A nanobody against the RDD family protein YckC

We began with a nanobody of 123 residues, modelled with all three of its binding loops against YckC, a putative RDD family membrane protein from Planococcus. The structures here were computed, and so was every verdict on binding; nothing was measured.

The target, possibly a single domain of the protein, had this sequence: MNELTKKRLKAMLIDMAVSSAVSAALEPLVKKKVKTGFVPNVIMPSVVLWGLEAAEIGLAGQTLGQKAMGIKIVTADGGKPTTAQLLKRAMHRDSLSSMSYLKDRKSFEGNGGAVFPHDRYAGTLVKKL

The starting binder had this one: QVQLQESGGGLVQPGGSLRLSCAASGDTSRILAVGWYRQAPGHQRELVAVKAGRVDSDYTESVKGRFTISRDNARKMVYLQMNSLKPEDTAVYYCNAIAPGRPSPDPSAYDYWGQGTQVTVSS

Structure prediction before any mutation:
């Protein structure tokens, strides 16, 4: 793995840990209002992960994991991604990009790790700070 | 769609220089990254140089200090300046661009490739 890919992976692990802690804190409340396990076990954790990511990037420009690793998501022109771009990126990351990695790891982390498949779909890239 | 066309390949003596050009056409405003790859006979295509965004360039170790990738957005051109050429640099060189497309589990679905240009460094 190249250096930027390592940083991106570590950042995602940190963000997943934060998201998991938030989801765990909210789980008892959601289960009181929703009787099926699908919503609190699948839908709610995804909403928490994507919502935190969008909020942190929208308010601070970086997630906690990204800040810790010294990386940032930008558009091709260096600007801030829109909420729509972040949602497109997250949806691909958590569905199709996992399959992309198993299918062709070299192509996945190509371009020095700056543009994973979910970045390519969303029109974003990751830069070192 | 993005279309790419390479030029500038040829035959050169060891120690010589070549400049490869890649003309981009179509929906070039959405290009996130550009790159050069090469494929020698009997080998897999390998990354030579990549430029993501406006500032980040990266090179495979064997060409660092000898090759320079650049991008001219106004002219929609990508260049690879190759100096101090060695016989082991002999390959077909491909221009590559990365741009958004339909969602796909195949990471190569976002890649656009030129037809390739032959670079031969005679021993």
């Amino acid at each position: 793995m190249n250096e930027l890919t390592k940083k991106r992976l570590k950042a995602m692990l940190i963000d997943m840990a934060v998201s998991s802690a938030v989801s765990a804190a909210l789980e008892p409340l959601v289960k009181k209002k929703v009787k099926t396990g699908f919503v609190p076990n699948v839908i709610m954790p995804s909403v928490v992960l994507w919502g935190l990511e969008a909020a942190e990037i929208g308010l601070a420009g970086q997630t906690l994991g990204q800040k810790a690793m010294g990386i940032k998501i930008v558009t091709a022109d260096g600007g801030k991604p829109t909420t729509a771009q972040l949602l497109k990126r997250a949806m691909h990351r958590d569905s199709l990009s996992s399959m992309s990695y198993l299918k062709d790891r070299k192509s996945f982390e190509g371009n020095g790790g700056a543009v994973f498949p979910h970045d390519r779909y969303a029109g974003t890239l990751v830069k070192k700070l | 769609q993005v279309q790419l066309q390479e030029s500038g390949g040829g035959l050169v003596q060891p120690g010589g220089s070549l400049r490869l050009s890649c003309a981009a056409s179509g929906d070039t405003s959405r290009i996130l990254a550009v790159g050069w790859y090469r494929q020698a006979p009997g080998h897999q295509r390998e990354l030579v140089a990549v430029k993501a965004g406006r500032v980040d360039s990266d090179y495979t170790e064997s060409v660092k200090g000898r090759f320079t990738i650049s991008r001219d957005n106004a002219r929609k051109m990508v260049y690879l300046q190759m100096n101090s050429l060695k016989p082991e640099d002999t390959a077909v060189y491909y221009c590559n661009a990365i741009a958004p497309g339909r969602p796909s589990p195949d990471p190569s679905a976002y890649d656009y490739w030129g037809q390739g240009t032959q670079v031969t460094v005679s021993s």

Residues were numbered straight along each chain, without an antibody scheme. In CDR1, the binder's Leu32 lay against target Val115, Arg120, Gly123 and Thr124. In CDR2, Val50 met target Asn111, and Arg54 met target Asp77. CDR3 spread across the target's helices, touching His92, Leu96, Met99, Ser100, Arg120 and Tyr121, among others. Each new design made one swap in the baseline, meaning the best design up to that point.

Design 1. If Pro105 was swapped to Ile, binding was predicted to be better. This CDR3 proline had rested on target Leu96 and Met99. Isoleucine kept those contacts and some backbone hydrogen bonding to target Ser100, and also reached Lys103. Nearby, binder Asp106 gained contact with that lysine, and binder Pro107 with target Asp104 and Phe108. A branched hydrophobic side chain on a freer backbone may have let the loop settle along the helices. This became the baseline.

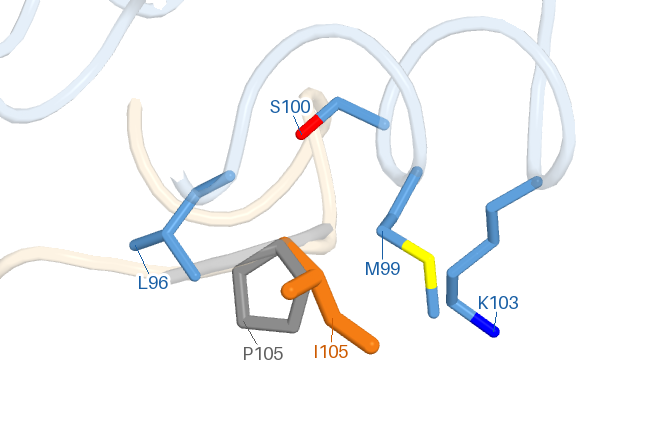
Pro105 to Ile, with the old side chain in gray, the new one in orange, and target Leu96, Met99, Ser100 and Lys103 in blue. Dashes in these pictures mark polar contacts in a single prediction; the text follows the consensus of the predictions, so the two can differ.

Design 2. Gly101 to Trp in the binder: likely a far poorer binder than the baseline. The CDR3 glycine had only grazed target Arg120 and Tyr121. With tryptophan, the binder could not be placed reliably, so there were no new contacts to read. Perhaps the ring had no room, or the loop needed glycine's flexibility. Gly101 stayed.

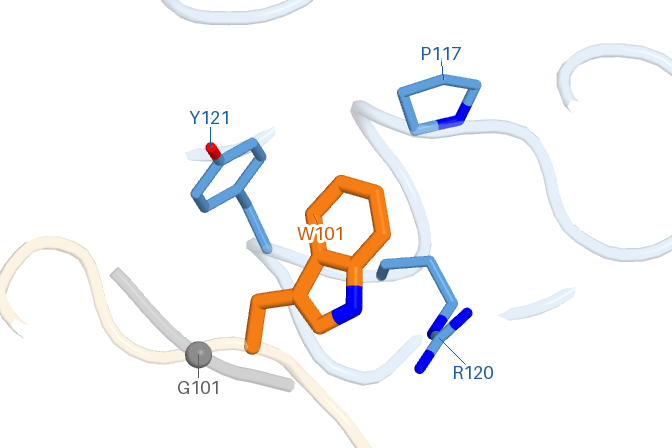
Gly101 to Trp, with target Pro117, Arg120 and Tyr121.

Design 3. With Ala52 to Pro introduced, the predicted affinity rose. In CDR2, alanine had just brushed target Ala114 and Leu125, whereas proline packed against both. Its ring probably filled that nonpolar patch better and stiffened the loop. Hydrogen bonds also appeared between the backbone of binder Val34 and target Asn111, between the binder's framework Gln44 and target Lys106, and between the backbones of binder Arg54 and target Ala76. The swap was carried forward.

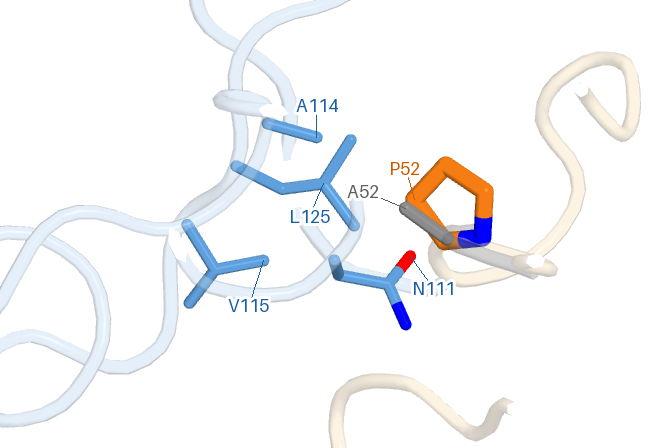
Ala52 to Pro, with target Asn111, Ala114, Val115 and Leu125.

Design 4. If Leu32 was swapped to Gly, binding was expected to be much poorer. In the baseline, this leucine had touched target Ala76, Val115, Gly123, Thr124 and Leu125. With glycine, no dependable bound structure emerged. Removing the side chain presumably cost CDR1 a hydrophobic anchor, and Leu32 was retained.

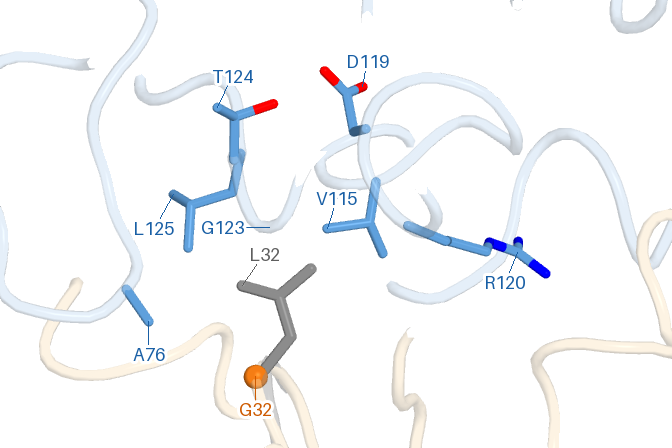
Leu32 to Gly, with target residues including Ala76, Val115, Gly123, Thr124 and Leu125.

Design 5. Gly53 to Leu in CDR2: likely a poorer binder than the baseline. Leucine packed against target Ala76 and Leu125, which glycine had scarcely reached. Despite this and some gains elsewhere, binder Ala33 and Val34 lost their hold on target Asn111, and binder Gln44 lost its bond to target Lys106. Making room for leucine may have shifted the binder. The baseline stood.

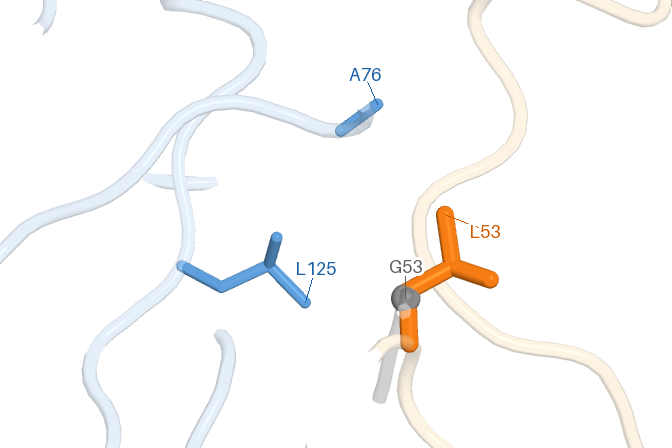
Gly53 to Leu, with target Ala76 and Leu125.

Design 6. With Lys51 to Thr introduced, the computed affinity fell. This CDR2 lysine had hardly touched target Asn111, and threonine made no lasting contact, so the effect seemed indirect. Although CDR3 gained some packing, binder Pro52 came away from target Leu125, and the backbone bonds from binder Val34 and Arg54 to the target disappeared. Lysine may have helped support the shape of CDR2, and it stayed.

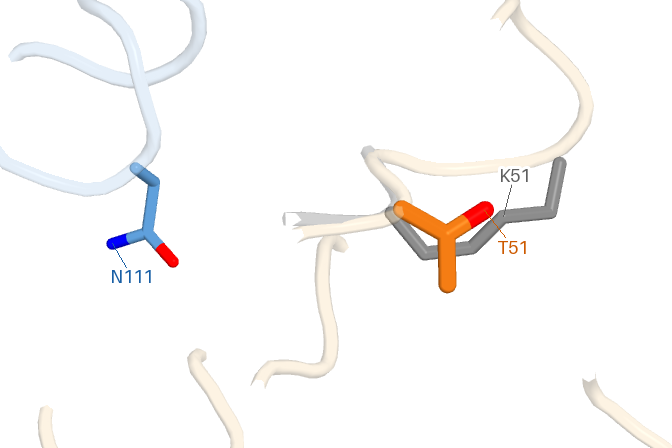
Lys51 to Thr, with target Asn111.

Design 7. If Gly53 was swapped to Asp, binding was predicted to be poorer. Like glycine, aspartate only skimmed target Ala76 and Leu125, and it also came near Asp77. Binder Pro52 lost target Leu125, while binder Val34 and Gln44 lost their hydrogen bonds. Repulsion from target Asp77 was possible, but uncharged leucine had also done worse, suggesting that the loop depended on glycine's small size or backbone freedom. The swap was dropped.

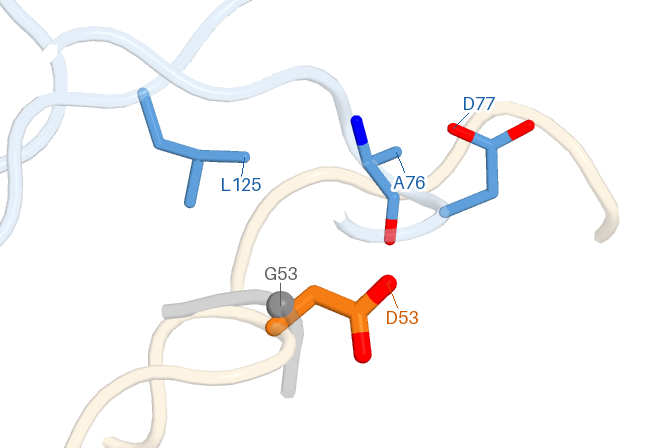
Gly53 to Asp, with target Ala76, Asp77 and Leu125.

Design 8. Tyr110 to Phe in CDR3: likely a better binder than the baseline. Tyrosine had hydrogen-bonded to target His92 and lain against Pro117, Arg120 and Tyr121. Phenylalanine, lacking the hydroxyl, kept only a glancing touch on target Arg120, while the backbone of binder Ser104 gained a hydrogen bond to target Ser100. The loop may have resettled, but these contacts did not really explain the gain. Phe110 joined the baseline.

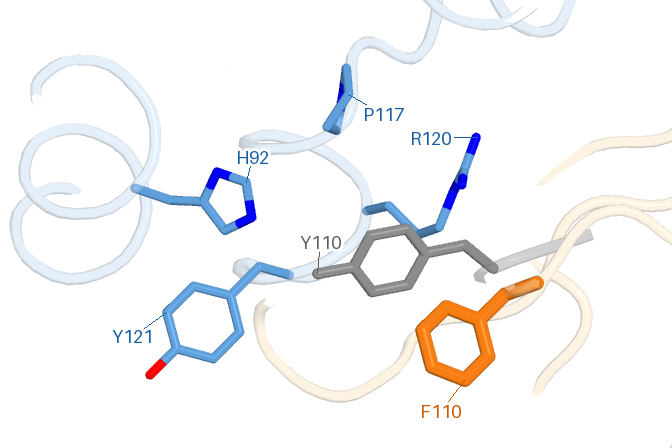
Tyr110 to Phe, with target His92, Pro117, Arg120 and Tyr121.

Design 9. With Ser104 to Glu introduced, the predicted affinity fell sharply. This CDR3 position traded its backbone bond to target Ser100 for a hydrogen bond to His92. Binder Pro100 and Gly101 gained contacts, but binder Ile105 lost target Met99, and binder Pro107 lost both target Asp104 and its bond to Arg120. The longer, charged side chain seemed to have disturbed the loop's seat on the helices. Ser104 remained.

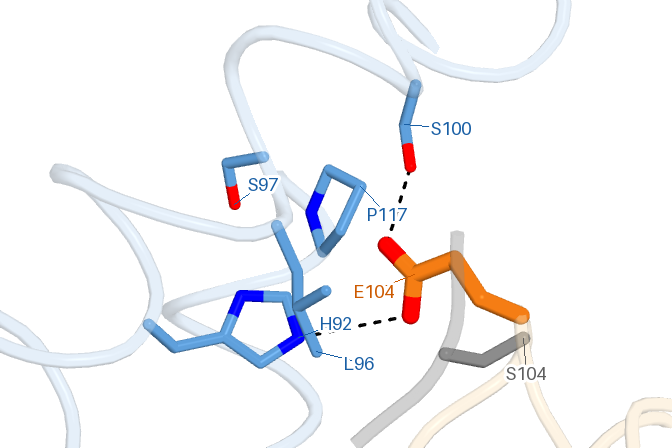
Ser104 to Glu, with target His92, Leu96, Ser97, Ser100 and Pro117.

Design 10. If Arg54 was swapped to Asn, binding was expected to be comparable. Asparagine gave up this CDR2 arginine's salt bridge to target Asp77, yet still leaned on that residue and kept the backbone bond to target Ala76. The charge therefore appeared to add little, as often happens with salt bridges at a protein's surface. The baseline kept Arg54.

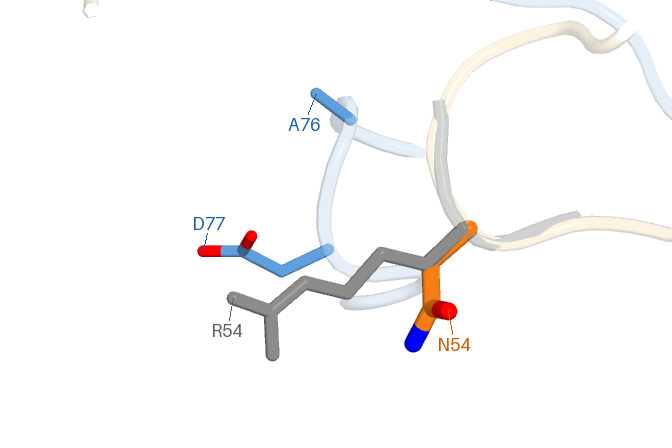
Arg54 to Asn, with target Ala76 and Asp77.

Design 11. Pro100 to Gln in CDR3: likely a better binder than the baseline. Proline had made only faint contact with target Arg120. Glutamine hydrogen-bonded to the backbone of target Tyr121 and rested against Gly123, while neighbouring binder Gly101 formed a backbone-to-backbone bond with target Arg120. Both the amide's reach and the release of proline's constraint could have helped. This became the new baseline.

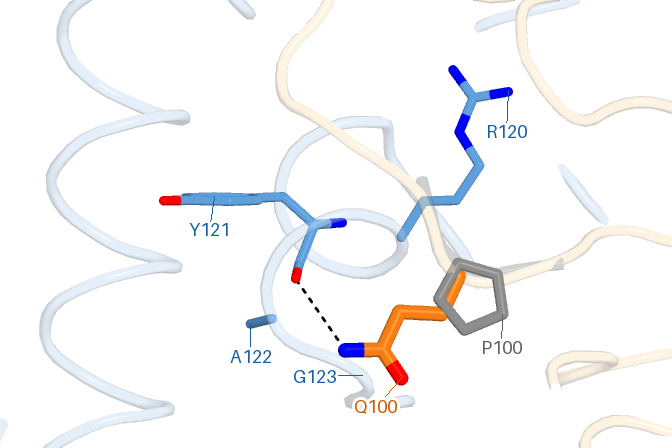
Pro100 to Gln, with target Arg120, Tyr121, Ala122 and Gly123.

Design 12. With Gly35 to His introduced, the modelled affinity dropped. This CDR1 glycine had barely reached target Asn111, while histidine pressed against it and bonded to its backbone. Binder Tyr37 and Val55 gained contacts too, but binder Ala33, Val34 and Val50 all lost theirs with target Asn111. The bulky ring apparently displaced the residues that had cradled the asparagine. Gly35 was kept.

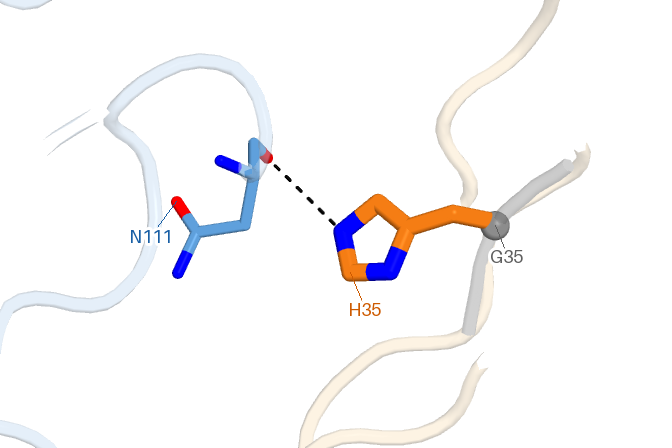
Gly35 to His, with target Asn111.

Design 13. If Leu32 was swapped to Met, binding was predicted to be about the same. In this baseline, leucine lay against target Arg120 and Gly123; methionine met Val115, Gly123, Thr124 and Leu125. Set beside the glycine result, this suggested that the position needed hydrophobic bulk but tolerated a change of shape. Leu32 stayed.

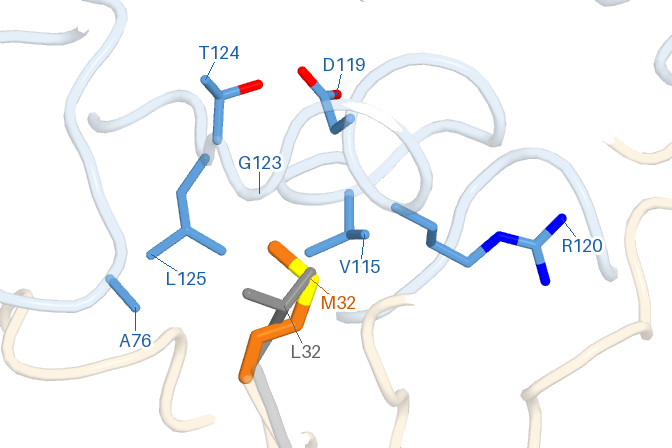
Leu32 to Met, with target residues including Val115, Arg120, Gly123, Thr124 and Leu125.

Design 14. Gly53 to Ser in the binder: likely a weaker binder than the baseline. Serine turned glycine's light touch on target Ala76 into packing, but binder Val34 and Arg54 lost their backbone bonds to the target, and binder Ile98 left target Gly110. Leucine, aspartate and serine had each cost the bond from binder Val34 to target Asn111, suggesting that even a small side chain altered the fit. The baseline was unchanged.

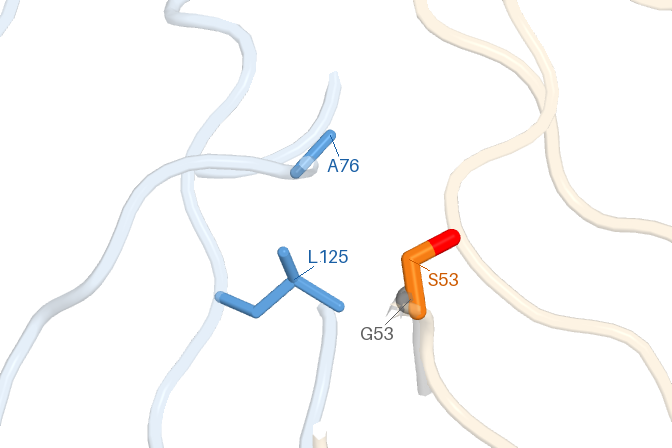
Gly53 to Ser, with target Ala76 and Leu125.

Design 15. With Gln100 to Leu introduced, the predicted affinity held steady. Leucine lost glutamine's hydrogen bond to target Tyr121 and only brushed Arg120 and Gly123. Binder Leu32 shifted from target Gly123 to Val115 and Leu125, and binder Pro103 gained target His92. Those contacts may have compensated, or the earlier gain here may have come mainly from removing proline. Gln100 was retained.

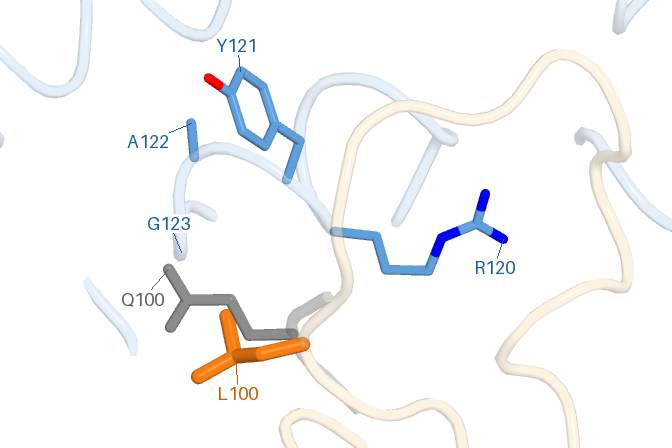
Gln100 to Leu, with target Arg120, Tyr121, Ala122 and Gly123.

The best overall was design 11, which combined Pro105 to Ile, Ala52 to Pro, Tyr110 to Phe and Pro100 to Gln. It was predicted to bind far better than the start, with moderate confidence in its modelled interface.

Its sequence was: QVQLQESGGGLVQPGGSLRLSCAASGDTSRILAVGWYRQAPGHQRELVAVKPGRVDSDYTESVKGRFTISRDNARKMVYLQMNSLKPEDTAVYYCNAIAQGRPSIDPSAFDYWGQGTQVTVSS

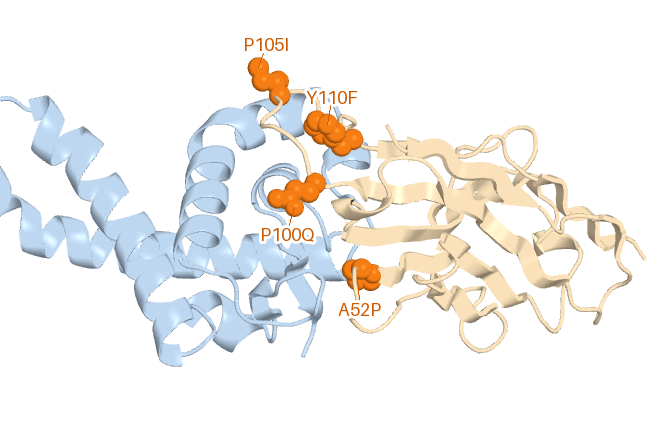
The whole final complex, with the target in pale blue, the binder in pale orange, and the side chains that differ from the start as orange spheres.

So what did this target want from a binder? Along its helices, the predictions favored a CDR3 seated through Ile105, Pro107 and backbone hydrogen bonds to target His92, Ser100 and Arg120. In that loop they preferred glutamine or leucine to proline at 100, serine to glutamate at 104, and phenylalanine to tyrosine at 110. Against the target's loops and strands, they favored a sizeable hydrophobic residue at binder position 32, proline at 52, and binder Ala33, Val34 and Val50 gathered around target Asn111. At binder position 54, arginine and asparagine served about equally.

The predictions argued against stripping the side chain from binder position 32, putting threonine at 51, or enlarging the glycines at 35, 53 and 101, where every replacement tried did worse. A new contact was best judged alongside what the rest of the interface gave up for it.